Scientist: A leucine on one of the target's helices has several nanobody side chains gathered around it. The target is a DUF5753 domain-containing protein from Mycobacterium, possibly just one domain of it.

Target sequence: MNTLTAQQLVNAITDAGLPVPGSHDVSGLRCPQVGCLDDIESDTISVMTFPSTGRAELYAGSIPDMFQIANVVVRFDASVPPGNRRSYETVLARTLE

Starting nanobody: QVQLQESGGGLVQAGGSLRLSCAASGTNLSINAVGWYRQAPGKERELVASILPNGATNYADSVKGRFTISRDNAKNTVYLQMNSLKPEDTAVYYCAVDAPYSRNEGRYRVYWGQGTQVTVSS

Modelled complex:
């Protein structure tokens, strides 16, 4: 079970050398509507954590083009090419093992 | 295309008041979550206040009782009334809206204004 916060996941991504420019905690704005615990948005990636894998699944399944692992849902900015997205996904998968 | 324009910032003495405005085009603020954020030099941008479509509000602990967020749906504008201002409130203040950004109906993005400077002198 994942207990890492969205900010901790973003930190793992930046520690791996991947850009997360302009990151902001938007939890107070978005999570009351979406049901997330926290949400960090940036120019490249948005990382959300949910109270459970099932809640993450419901959210991610309602919106195409979302990457999900455990209770974490990730959205990529349209400017990030699909090939580049795999690097972020790999770091997240490694971090959440 | 979503655009947000903040106004109402400026220089004010400690204990004074300012009212910030955020006028929106390309989105309807009455049906989206809207927030005010601030960023002081050398610090990360932080949420100050937010208002949901149903009217529910939330505030950072540091501003509770001093700041009030409100919305005028007819003008598509959100306000931040800032009373009892302190030097530590000095920052650039940003309006943000969580709104749909594509023809994919469940996809949302936070859009930001360019910011307005608030400076509180002692």
């Amino acid at each position: 079970m994942n207990t890492l916060t969205a900010q901790q996941l973003v930190n793992a991504i930046t520690d791996a050398g991947l850009p997360v420019p302009g990151s902001h905690d938007v939890s107070g704005l978005r999570c009351p509507q979406v049901g997330c615990l926290d949400d960090i948005e940036s120019d490249t990636i948005s990382v959300m954590t949910f109270p459970s894998t099932g809640r993450a699944e419901l959210y991610a399944g309602s919106i195409p083009d979302m990457f999900q692992i455990a209770n974490v849902v990730v959205r990529f900015d349209a400017s990030v090419p699909p090939g580049n997205r795999r690097s972020y996904e790999t770091v997240l998968a490694r971090t959440l093992e | 295309q979503v655009q947000l324009q903040e106004s109402g910032g400026g220089l004010v003495q400690a204990g004074g008041s300012l009212r910030l405005s955020c006028a929106a085009s390309g989105t309807n603020l009455s049906i989206n979550a809207v927030g005010w954020y601030r960023q002081a030099p050398g610090k990360e941008r932080e949420l100050v206040a937010s208002i949901l479509p149903n009217g529910a509000t939330n505030y950072a602990d540091s501003v509770k009782g001093r700041f009030t967020i409100s919305r005028d749906n007819a003008k598509n504008t959100v306000y931040l009334q800032m009373n009892s201002l302190k030097p530590e409130d000095t920052a650039v203040y940003y309006c943000a809206v969580d709104a749909p950004y594509s023809r994919n109906e469940g996809r949302y993005r936070v859009y930001w204004g360019q910011g307005t400077q608030v400076t509180v002198s002692s």

Colleague: That is target L29, contacted by binder A33, Y37, D98 and V110. Numbering runs sequentially along each chain, with no antibody scheme. Every structure and outcome here is predicted, and none rests on a binding measurement. Each trial is compared with the parent sequence, the best design up to that point.

Scientist: Does the binder edit A33P, in CDR1, damage binding to the target?

Colleague: It does; predicted binding suffers badly. A33 rests against target L29, and with proline the nanobody has no reliable placement. Proline may constrain the loop in a way this parent sequence cannot accommodate.

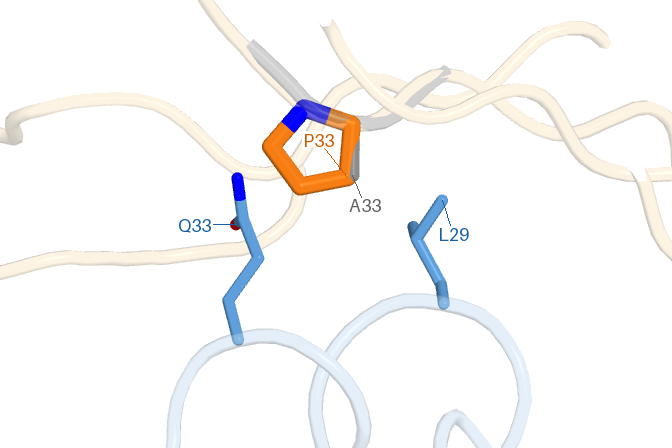
A33P overlaid on the parent's pose near target L29 and Q33, with the old side chain gray, the new one orange and target residues blue. Here and below, any dashes link polar atoms that lie close in one sampled model; the text follows the consensus of the predictions, so the two can differ.

Scientist: Does V110D, in CDR3, improve binding, or is it a liability?

Colleague: It's predicted to be a serious liability. V110 nestles against target V26, L29 and E41, with a backbone hydrogen bond to E41. The variant has no dependable pose, plausibly because aspartate puts a negative charge beside two hydrophobic residues and another acid.

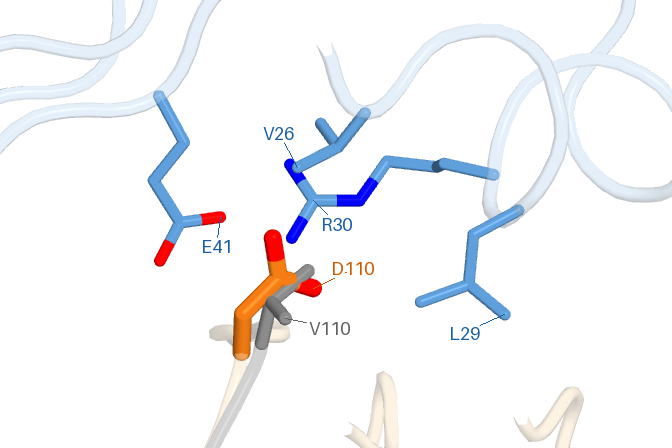
V110D overlaid on the parent's pose, with target V26, L29, R30 and E41.

Scientist: Is binding lost with A33P plus the CDR3 edits D98L and R107G?

Colleague: No, a large gain is predicted, and this becomes the parent sequence. P33 meets target Q33 instead of L29. L98 gives up aspartate's salt bridge to target R30 but lies against L29, R30 and Q33. R107G removes a salt bridge to target D65 and a positive charge near R75, leaving only glancing contact with I63 and R75. Binder G106 gains a backbone hydrogen bond to R75, while binder R45 loses its hydrogen bond to H24. Better hydrophobic packing and less repulsion could both contribute, but no edit can take sole credit. Evidently the effect of A33P depends on its company.

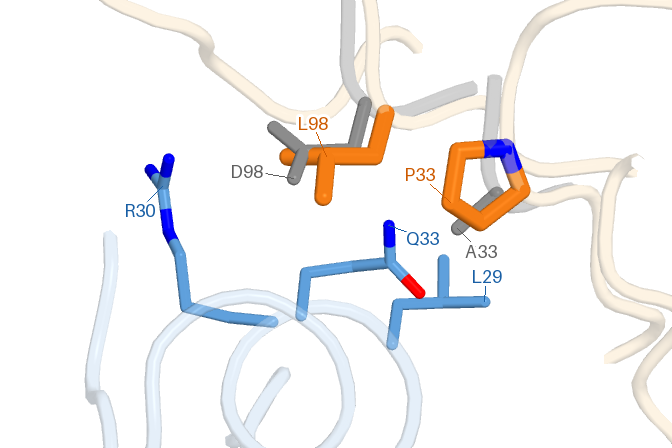
D98L and A33P with target L29, R30 and Q33.

Scientist: If the CDR3 variant R109Y were made, would it lose grip on the target?

Colleague: Yes, its modelled grip would loosen greatly. R109 only grazes target R30 and E41. Tyrosine settles against target R75, but binder Y101 and G106 lose their interactions with that arginine, and V110 loses its hydrogen bond to E41. The new contact seems to disturb the rest of the loop.

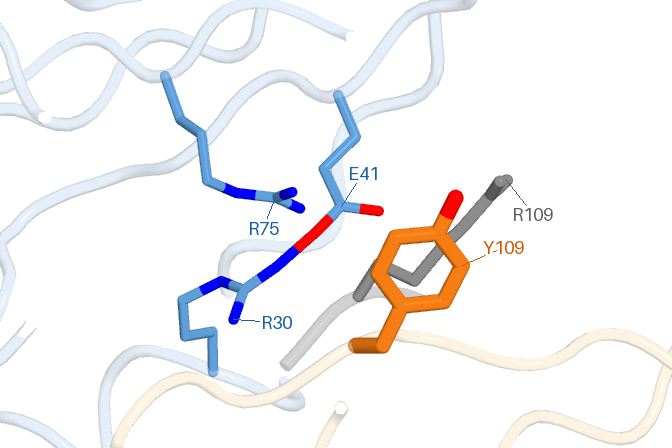
R109Y with target R30, E41 and R75.

Scientist: Assess whether P33L, G106I and G107R together damage binding.

Colleague: They do; predicted binding suffers heavily. In the parent sequence, P33 contacts target Q33, G106 bonds to R75, and G107 skims I63 and R75. No trustworthy pose emerges for the variant. Bulk replacing both CDR3 glycines may distort the loop, though the edits can't be separated.

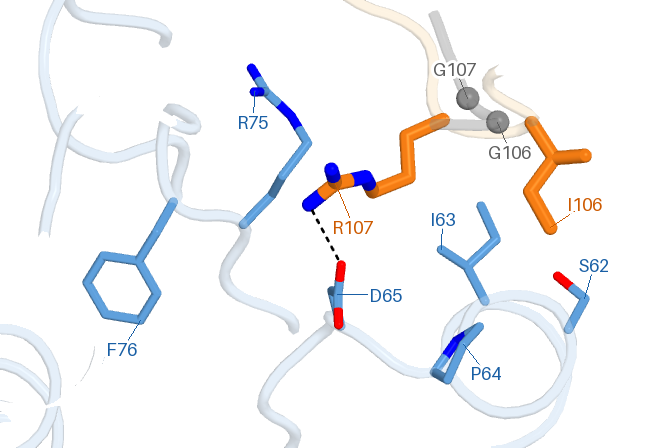
G106I and G107R with target S62, I63, P64, D65 and R75.

Scientist: Do Y101W, E105Y and Y108I, all in CDR3, improve binding, or are they a liability?

Colleague: They're a major liability in the predictions. Y101 leans on target R75, whereas tryptophan just brushes D77 and A78. E105's salt bridge to R75 gives way to a tyrosine with no lasting contact, while I108 keeps the backbone hydrogen bond to target R30. Binder R109 gains a salt bridge to D77, but G106 loses its bond to R75. Letting go of R75 may be part of the cost.

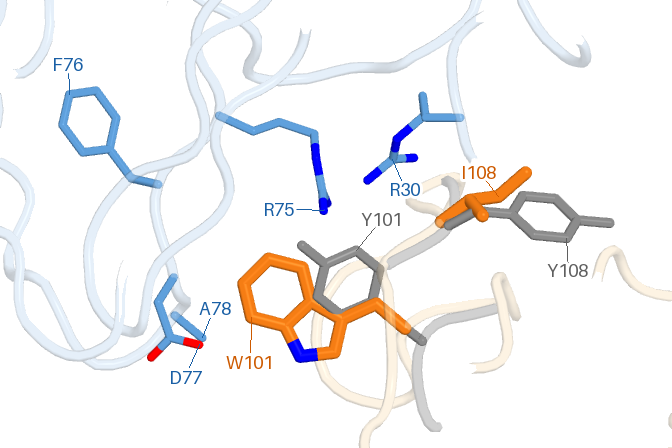
Y108I and Y101W with target R30, R75, D77 and A78.

Scientist: Is binding lost with P33Q plus R103V and R109Q in CDR3?

Colleague: Yes, computed binding declines sharply, with no settled pose. R103 has no stable target contact and R109 only faint ones, so losing P33's fit against target Q33 is a tempting explanation. Removing two positive charges could matter too.

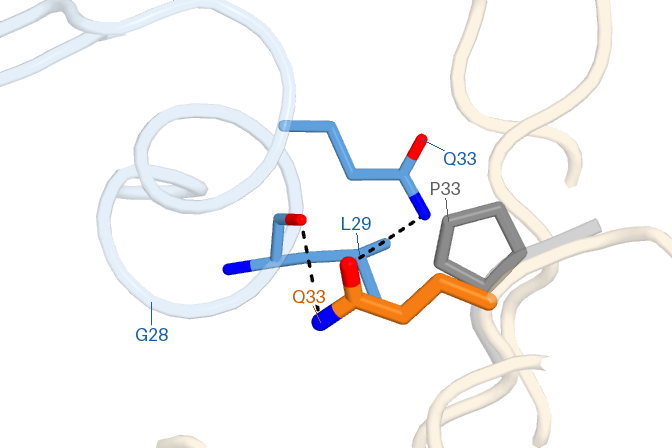
P33Q with target G28, L29 and Q33.

Scientist: Would a variant with G35R, S50N and Y108R, one in each CDR, lose its grip?

Colleague: Yes, its expected grip would be far looser, and it can't be placed with confidence. G35 and S50 lie just within reach of target L29, and Y108's backbone bonds to target R30. Larger residues might crowd L29, and arginine at 108 might repel R30.

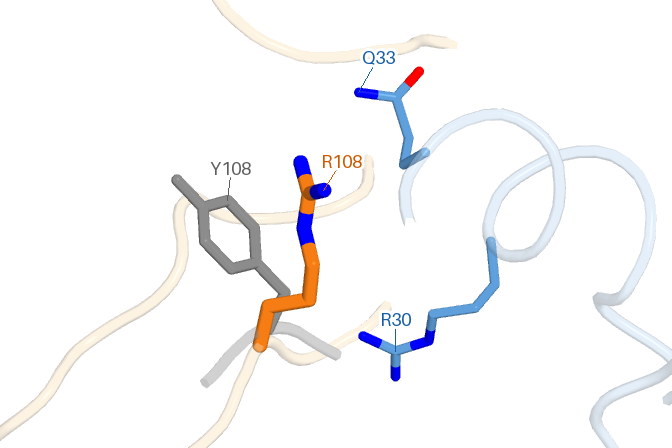
Y108R overlaid on the parent's pose, with target R30 and Q33.

Scientist: Assess whether E105D, G106S and V110P, in CDR3, damage binding.

Colleague: They do; modelled binding suffers greatly. D105 keeps the salt bridge to target R75, but S106 loses the backbone bond there and merely skirts I63, P64 and R75. P110 still meets target V26 and E41, but loses L29 and the bond to E41, as might follow from proline's missing backbone NH. Binder L98 also slips off Q33.

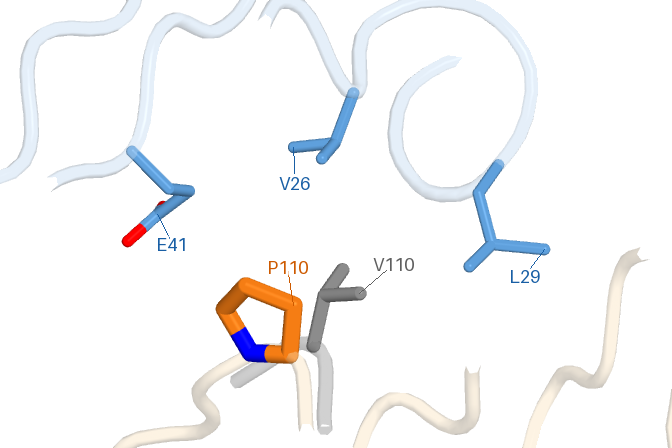
V110P with target V26, L29 and E41.

Scientist: Do the CDR3 edits L98D, Y101F and G106R improve binding, or are they a liability?

Colleague: They're a severe predicted liability. The parent sequence has L98 against target L29, R30 and Q33, with Y101 and G106 engaging R75; the variant has no convincing pose. Aspartate sacrifices hydrophobic surface, and arginine brings like charge toward R75, so either could contribute.

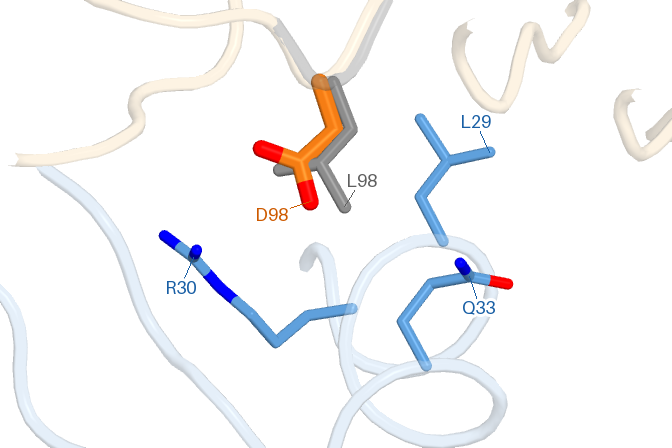
L98D overlaid on the parent's pose, with target L29, R30 and Q33.

Scientist: Is binding lost with E105P, in CDR3?

Colleague: No, predicted binding improves, and this becomes the parent sequence. Glutamate's salt bridge to target R75 goes, as does binder G106's hydrogen bond to it, and proline only brushes target S62. Those contacts don't explain the gain. Perhaps proline steadies a useful loop shape.

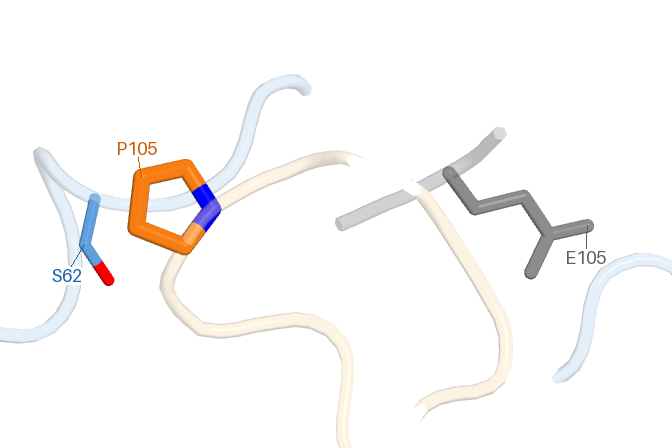
E105P near target S62, with the earlier binder overlaid on the variant's pose.

Scientist: If the CDR3 variant Y108N were made, would it lose grip?

Colleague: Yes, its computed grip would loosen a great deal. The backbone bond to target R30 survives, but binder L98 loses contact with Q33, and framework W112 with target V26. The aromatic ring may help position neighbouring parts of the binder.

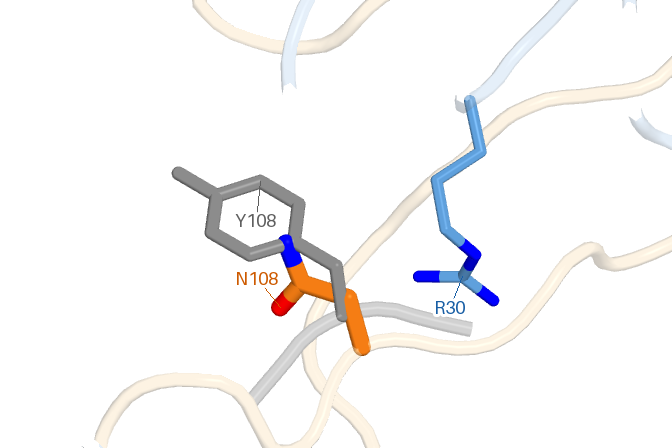
Y108N with target R30.

Scientist: Assess whether G106Y, in CDR3, damages binding.

Colleague: It does; predicted binding falls steeply. G106 now lightly touches target Y59, S62 and I63. Tyrosine, for all its size, only grazes I63. Such small contact changes leave the drop unexplained.

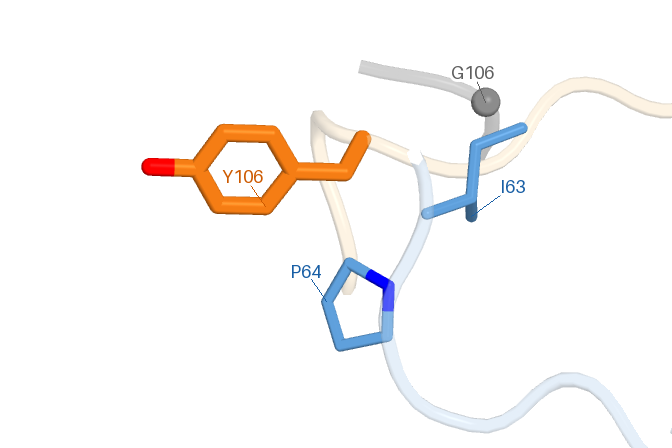
G106Y near target I63 and P64, with the earlier binder overlaid on the variant's pose.

Scientist: Does G106K improve binding, or is it a liability?

Colleague: It's a large liability, as modelled. Lysine keeps faint contact with target S62 and I63, and binder R109 ends up near the like charge of target R75. Since such different replacements both fare poorly, I infer that the loop needs glycine's small size or backbone freedom.

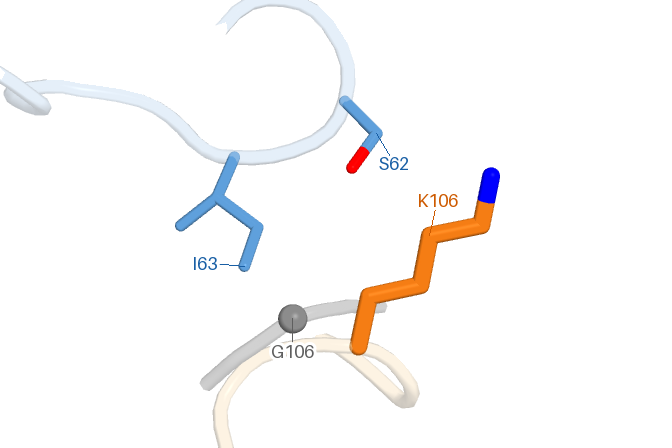
G106K with target S62 and I63.

Scientist: Is binding lost with G35N, in CDR1?

Colleague: Yes, expected binding declines drastically. Glycine scarcely reaches target L29, yet with asparagine there is no reliable pose. Glycine probably leaves room for that leucine, which would also fit the trial containing G35R.

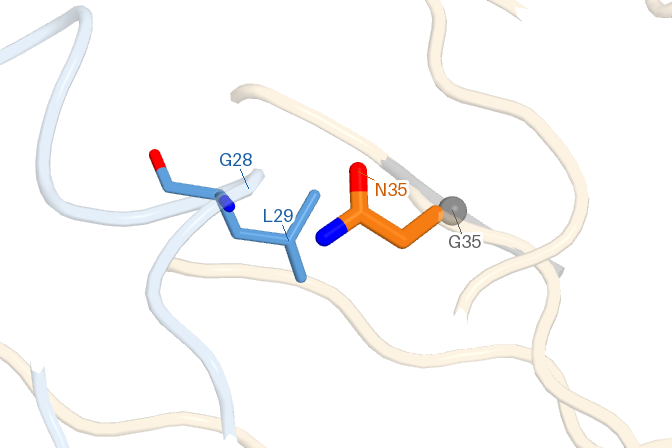
G35N overlaid on the parent's pose, with target G28 and L29.

Scientist: Would the CDR3 variant L98F lose grip on the target?

Colleague: Yes, its predicted grip would be much weaker. Phenylalanine keeps target L29 and R30 but trades Q33 for V34. Binder P33 gains contact with L29 and binder R109 a salt bridge to E41, while Y108 loses its backbone bond to R30. The larger ring may shift how the binder sits.

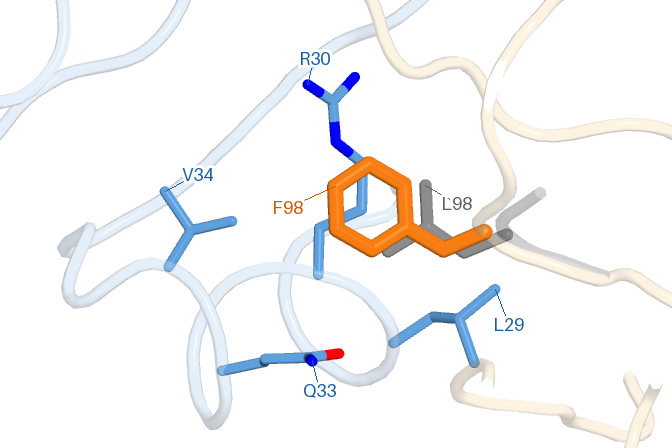
L98F with target L29, R30, Q33 and V34.

Scientist: Which design comes out best overall?

Colleague: The one carrying A33P, D98L, E105P and R107G. It is predicted to bind far better than the start, with a confidently modelled interface.

Final nanobody: QVQLQESGGGLVQAGGSLRLSCAASGTNLSINPVGWYRQAPGKERELVASILPNGATNYADSVKGRFTISRDNAKNTVYLQMNSLKPEDTAVYYCAVLAPYSRNPGGYRVYWGQGTQVTVSS

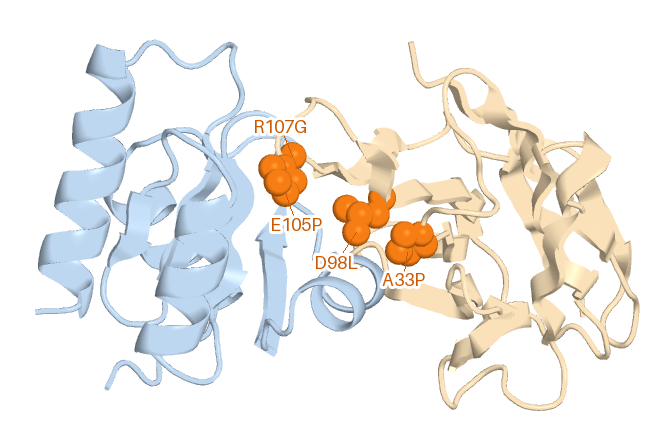
The whole final complex, with the target pale blue, the binder pale orange and side chains that differ from the start as orange spheres.

Scientist: So what does this target want from a binder?

Colleague: The predictions favor hydrophobic cover around target L29 and V26, supplied by binder Y37, L98, V110 and W112, with framework L47 on target G28 and R45 on H24. Leucine suits position 98 better than phenylalanine, and P33 against target Q33 is supported only alongside L98 and G107. Backbone hydrogen bonds link binder Y108 to target R30 and V110 to E41, and tyrosine at 108 seems to matter beyond that bond. Farther along, binder Y101 rests on target R75 and N104 on P64, with proline preferred at 105 over a salt-bridging glutamate.

They also favor keeping glycine at binder positions 35 and 106, and avoiding aspartate at 110 and tyrosine at 109. Be wary of any new contact that comes at the expense of the backbone bonds to target R30 and E41.